# Fitting a minibinder to a Thermococcus YbhB/YbcL protein

A phenylalanine on a target loop, with a glycine and a methionine following it, offered a nonpolar resting place for a helix. It belonged to a site made mostly of loops on the YbhB/YbcL family Raf kinase inhibitor-like protein from Thermococcus.

Target sequence: MDLEIGSVFHNGEYIPVEFTCDGENVNPPIFIGHIDPEVKSLVIIMDDPDAPGGTFTHWIAWNIPPLGEIPKGVPKQPEVDAPVHVIQGRNDFGMVGYGGPCPPRGHGIHHYHFKVYGLDTTLNLRPGSGRRELEEAMKGHVVQWGELVGLYRRD

Starting binder, 67 residues: MREISEEKFLSFIEWLKEKGASQAKIMEFGYFYHQVIVRGVDFEDDEYGKEIKEEFFKEYDKFLESQ

Backbone model:
């Protein structure tokens, strides 16, 4: 069964400016429905496939408790204990944690995919690792996934 | 295009944070680095690409002079 992913904006709507580089640049709350009992941890990967030259990674985090919500504003550090326990990696801005939409001005609407994966294990992956290492560690462990797509543009 | 290692780029970002650069500017420079310097995407066909390239290297040269 696929995960149902929600936030304070609906799938296909604009992401509120608070969650972008033009605002406070904090992650939106992420609501996760239909988590199977076999899921031991969640992974989130937020990316933009519309970026010139290929997909741009905005947020990677793992070992998230399968609790149905990732709260707004997770601190931008490799290892977080509150408000939830989470391990975060380096995004394509060169920062750890969430980096909100910041598309080139004049390039039109970009689609931002908040992809959540339910894993049958936790991962033994060093905090601050990159996307390639995360995807490699996830292989063979994904039992559910879902996504939420938000829009943003800058003029 | 000038080549900038990931290690040097991360040092540059930390230097920018210490100098009080806005989060938006740091993110714009990170985007430029990844797309243009690492991936070789050509932004120079529009005004935004020209502006961010000029700003990036202006600040990057200041960073190098400060090291």

All structures and binding effects described here were computed, and none was measured.

The binder initially met the target mainly through helix 2, with further contacts from the following loop and helix 3. Each trial mutated the incumbent, meaning the best design so far, and its mutations were kept only if the prediction improved.

## Trial 1: Q23S and R39T

If Q23S and R39T were made together, binding would probably be compromised. On helix 2, Q23 had hydrogen-bonded to target N25, which the shorter serine hardly reached. R39 had bonded to the backbone of target G54 and T55, whereas threonine simply rested against G53. Either loss could have mattered.

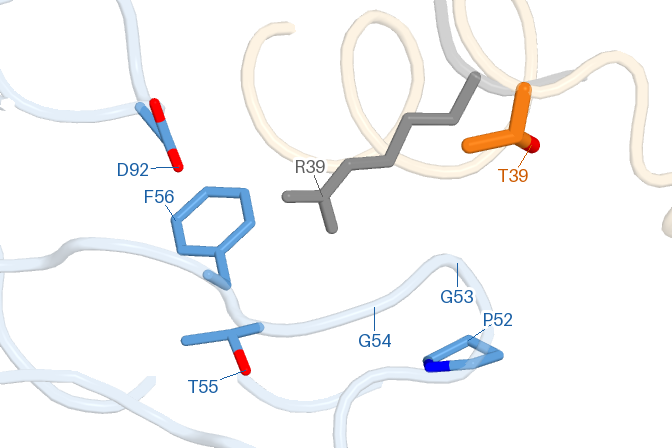
R39T, with the old side chain in gray, the new in orange, and target residues including G53, G54 and T55 in blue. Only one of the repeated predictions is pictured each time, with dashes for its possible hydrogen bonds; the description keeps to bonds found in a majority of the models.

## Trial 2: Q35Y

Q35Y was expected to weaken the complex. This helix 2 glutamine had hydrogen-bonded to the backbone of target P52 and leaned on F56. Tyrosine instead lay against target A51, P52 and P104. The new packing apparently did not repay the loss of a slimmer, backbone-bonding side chain.

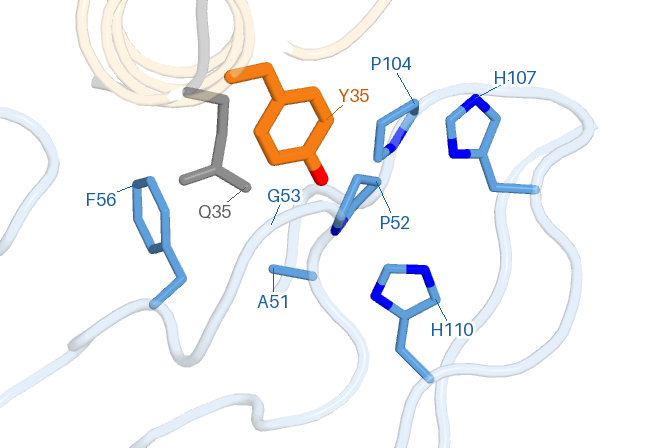
Q35Y beside target A51, P52, F56 and P104.

## Trial 3: Q23E and R39F

The binder bearing Q23E and R39F was predicted to engage the target more tightly, and it became the incumbent. E23 kept the hydrogen bond to target N25 while adding contact with M95 and a salt bridge to K76. F39 exchanged arginine's backbone bonds for packing against target G53. The new charge pair was a plausible contributor, but neither mutation was tested alone.

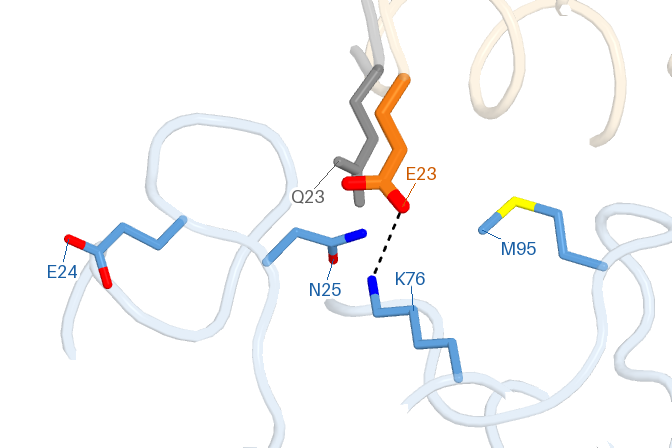
Q23E near target N25, K76 and M95.

## Trial 4: L10E and D46Q

The computed verdict on L10E with D46Q was detrimental. L10, on helix 1, had rested against target R90 and G94, and the binder's loop residue D46 had hydrogen-bonded to target H107. Neither replacement held a steady contact. Placing glutamate near an arginine was not enough to produce a salt bridge.

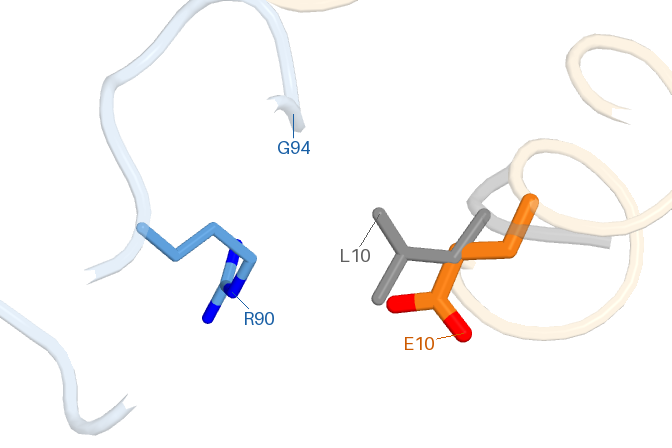
L10E beside target R90 and G94.

## Trial 5: M27L and E28D

With M27L and E28D on helix 2, binding would probably be severely compromised. M27 had nestled among target C21, N25, F93, M95, G99, G100 and C102; leucine retained only C21, F93 and C102. D28 preserved the salt bridge to target R154, but binder E23 lost target K76 and binder L10 lost target R90. Branched leucine probably fitted less well than flexible methionine, though the shorter acid could have shared the blame.

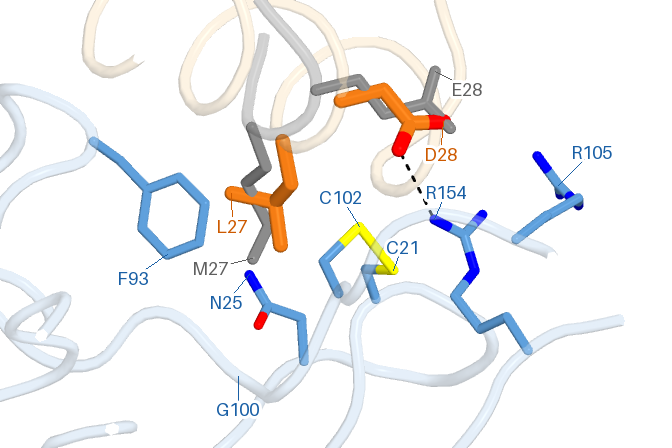
M27L and E28D among target C21, F93, C102 and R154.

## Trial 6: F43W

F43W was expected to leave the complex about as stable as before, and it was not kept. In the binder's loop, phenylalanine had only grazed target P52, P104 and H107. The larger tryptophan settled against them all, but that closer contact brought no clear predicted gain.

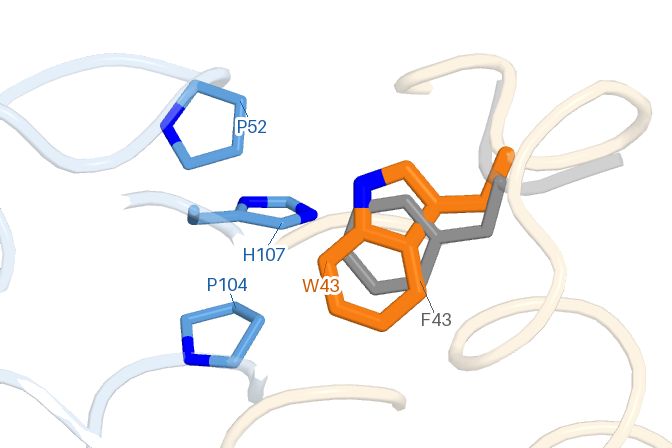
F43W near target P52, P104 and H107.

## Trial 7: F39D

The binder bearing F39D was predicted to hold the target less tightly than the incumbent did. Phenylalanine had covered target G53, which aspartate scarcely touched, and binder H34 lost its hydrogen bond to target D92. Glycine leaves its backbone exposed, a surface that probably suited a flat ring better than a short, charged group.

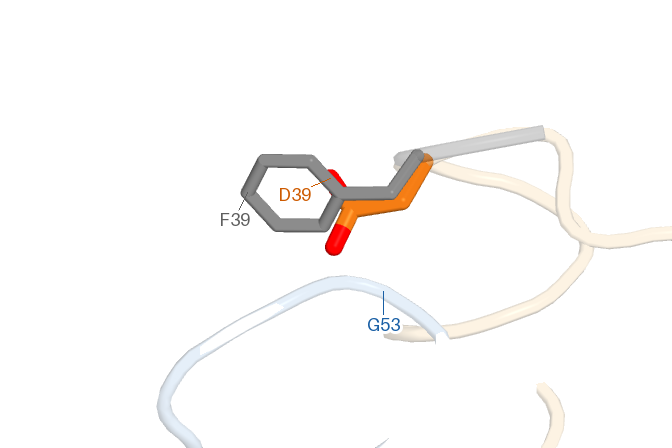
F39D beside target G53.

## Trial 8: Y31H

Y31H was judged detrimental to predicted binding. From helix 2, tyrosine had contacted target A51, F56, F93 and P104, while histidine kept only F56 and P104. Its more polar ring was probably a poor match for these nonpolar neighbours.

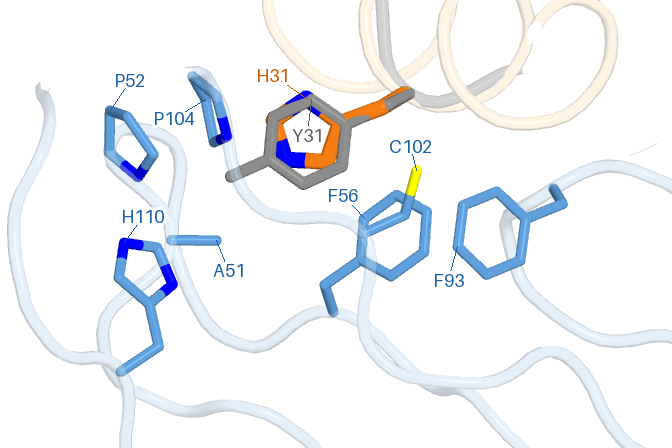
Y31H among target A51, F56, F93 and P104.

## Trial 9: E23N and G30T

If E23N and G30T were introduced, binding would probably suffer greatly. The binder could not be placed reliably on the target, so its new contacts were unknown. Asparagine removed the charge that had paired with target K76, and threonine added bulk where helix 2 passed close to target F56, D92 and F93. Either might have been responsible.

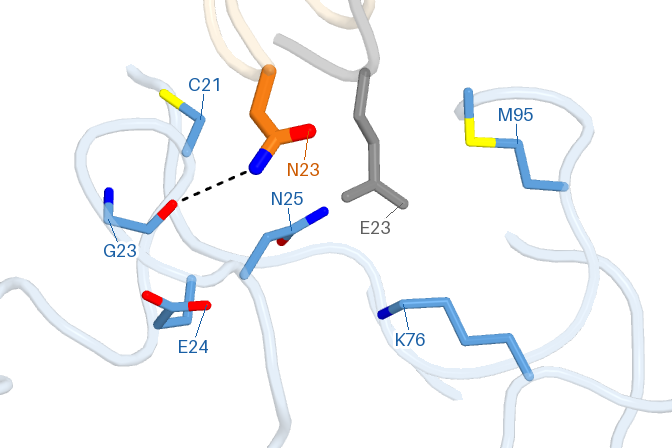
E23N with target N25, K76 and M95.

## Trial 10: F39Y and Y48W

F39Y and Y48W together were expected to strengthen the complex, and both entered the incumbent. Y39 touched target G53 more lightly than phenylalanine had. On helix 3, W48 lay against target P104 and R105, as tyrosine had before it. The broader ring may have covered them better, but the contacts alone did not explain the gain.

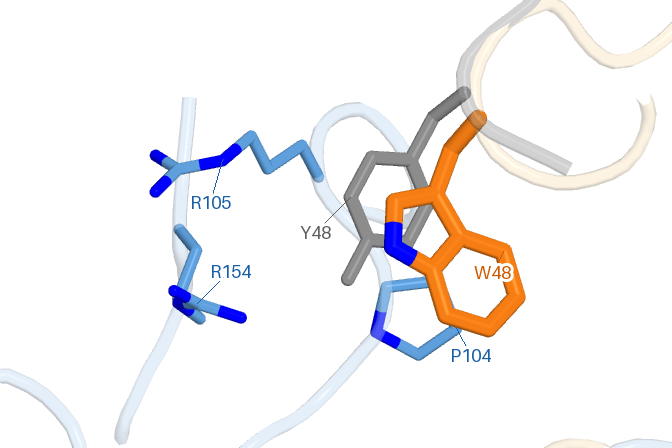
Y48W beside target P104 and R105.

## Trial 11: G30D

The G30D binder was predicted to engage the target far less tightly than the incumbent, and no dependable arrangement of the complex emerged. Glycine had just brushed target D92 and F93. Aspartate probably crowded that gap, and its charge may also have repelled D92.

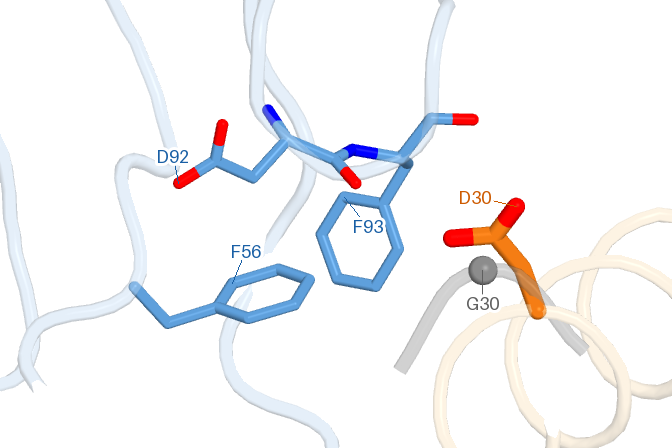
G30D with target F56, D92 and F93.

## Trial 12: I13V and Y39F

The pair I13V and Y39F was computed to be inconsequential, so the incumbent stayed. On helix 1, isoleucine had skimmed target F93, and valine made similarly faint contact with F93, G94 and M95. F39 restored packing against target G53. This hinted that W48 had supplied the gain in trial 10, although I13V clouded the comparison.

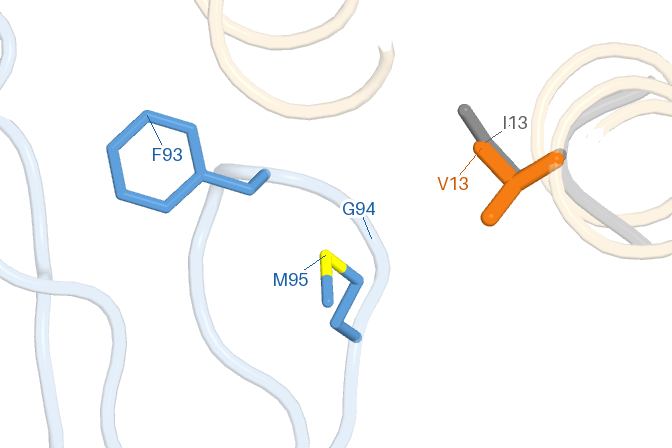
I13V near target F93, G94 and M95.

## Trial 13: I13G

If I13G were made, binding would probably be almost untouched, and the mutation was set aside. Removing the side chain erased its slight contact with target F93, which suggested that binder position 13 contributed little to the interface.

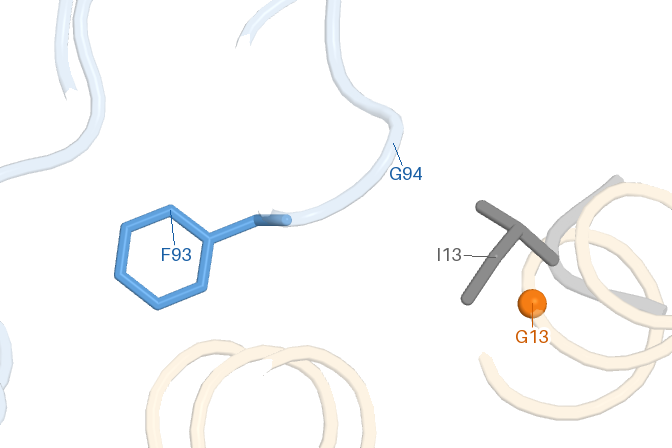
I13G near target F93 and G94.

## Trial 14: I13V and Y31V

I13V with Y31V was expected to leave the strength of the complex roughly unchanged, and neither was retained. V13 again made only glancing contacts. V31 lost target A51, kept F56 and P104, and picked up F93. Elsewhere, binder E6 gained a salt bridge to target R90, and binder Q35 met target P52. A smaller nonpolar residue thus seemed tolerable at position 31, though those other gains may have hidden a cost.

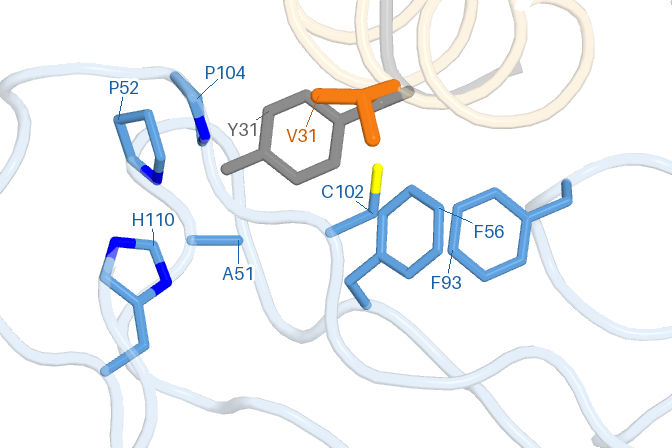
Y31V among target A51, F56, F93 and P104.

## Trial 15: E23F

The binder carrying E23F was modelled as binding far more weakly than the incumbent. Glutamate's hydrogen bond to target N25, salt bridge to K76 and contact with M95 gave way to a faint touch on N25. A ring with neither charge nor hydrogen-bonding groups apparently could not serve this polar corner.

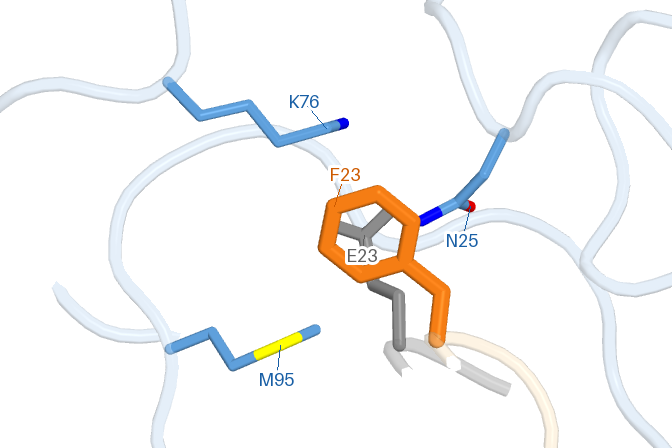
E23F near target N25, K76 and M95.

## Trial 16: G30T

For G30T alone, the predicted verdict was strongly detrimental. Threonine pressed against target F93, which glycine had only brushed. However, binder L10 lost target R90 and G94, and binder H34 lost target F56. The added side chain probably acted as a wedge, making one local contact while lifting other parts of the binder away.

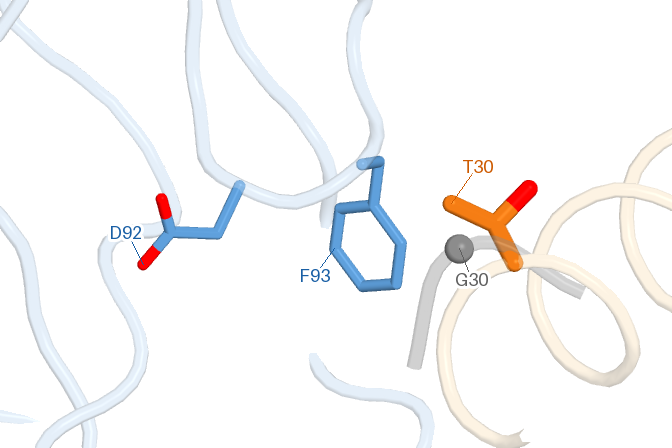
G30T beside target D92 and F93.

## Trial 17: Y31H

If Y31H were made in this later incumbent, binding would probably be badly compromised. Histidine kept target F56 and P104 but lost A51. Valine had also lost A51 in trial 14 without an overall penalty, so histidine's polarity was a likelier cause than that missing contact.

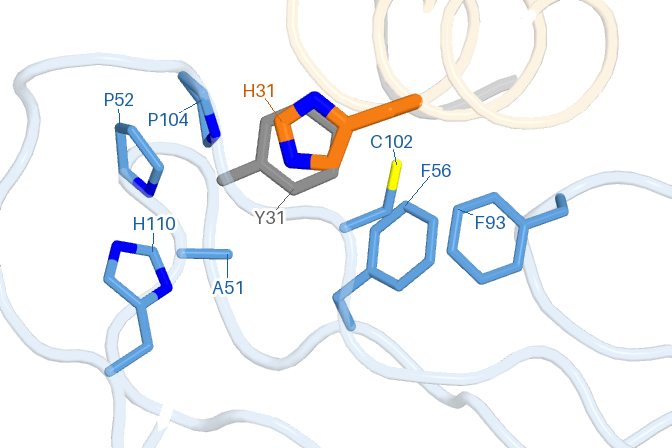
Y31H with target A51, F56 and P104.

## Trial 18: F9V and Q35Y

F9V with Q35Y was expected to weaken the complex greatly. On helix 1, valine gave up phenylalanine's light contact with target F93 and G94. Y35 traded a hydrogen bond to the backbone of target G53 for packing against A51 and P52. Meanwhile, binder Y31 lost target A51, and binder H34 lost its bond to target D92. This echoed trial 2, although F9V may have added to the damage.

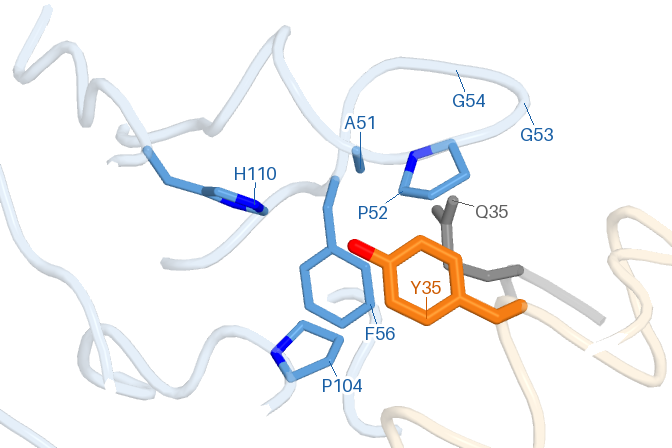
Q35Y beside target A51, P52 and G53.

## Trial 19: K17Q

The binder bearing K17Q was predicted to engage the target more tightly than the incumbent, and replaced it. Lysine on helix 1 had made no lasting target contact, while glutamine just reached target M95. So faint a contact did not explain the improvement.

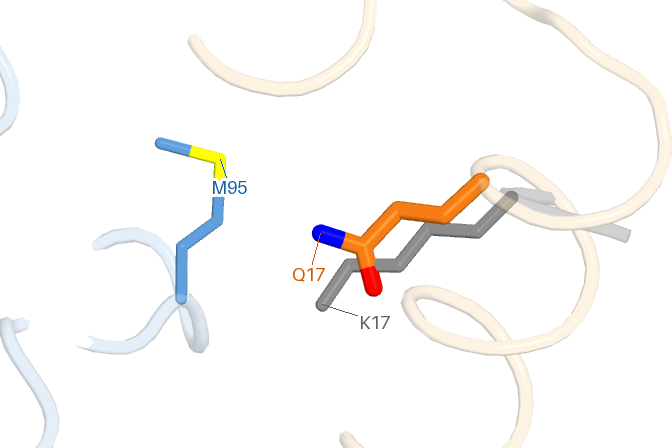
K17Q near target M95.

## The final design

The best design carried K17Q, Q23E, R39Y and Y48W. It was predicted to bind far better than the starting binder, and its interface was modelled with confidence.

Final sequence: MREISEEKFLSFIEWLQEKGASEAKIMEFGYFYHQVIVYGVDFEDDEWGKEIKEEFFKEYDKFLESQ

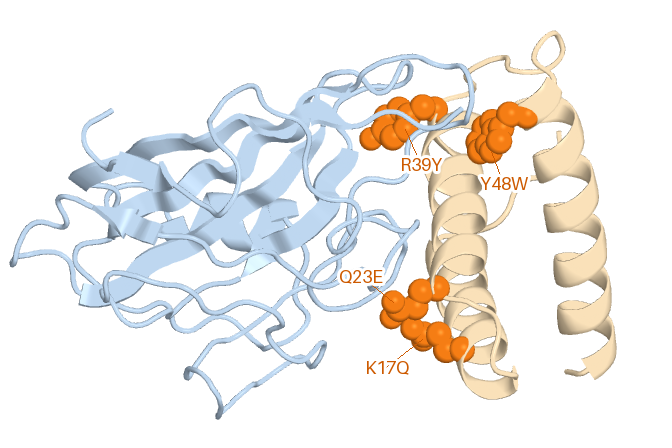
The final complex, with the target in pale blue, the binder in pale orange, and side chains that differ from the start as orange spheres.

## What this target wanted from a binder

The predictions favored an interface carried by helix 2. At position 23 they preferred glutamate, paired with target N25 and K76. They favored keeping M27 among target C21, F93 and C102, together with E28 facing target R154. Glycine suited the close approach at position 30. Position 31 appeared to need a largely nonpolar side chain against target F56 and P104, and position 35 did best with glutamine bonding to the target backbone. Binder H34 contacted target F56 and D92 but was never varied.

Around that core, the favored design placed an aromatic ring at 39, tryptophan at 48 against target P104, and glutamine at 17. It also retained L10 against target R90 and G94, and D46 bonded to target H107. Positions 13 and 43 tolerated the replacements tried.

The predictions argued against threonine or aspartate at 30, phenylalanine at 23, histidine at 31, tyrosine at 35, aspartate at 39, and shortening 27 and 28 together. Extra packing was not favored when it came at the expense of hydrogen bonds or the close fit of neighbouring residues.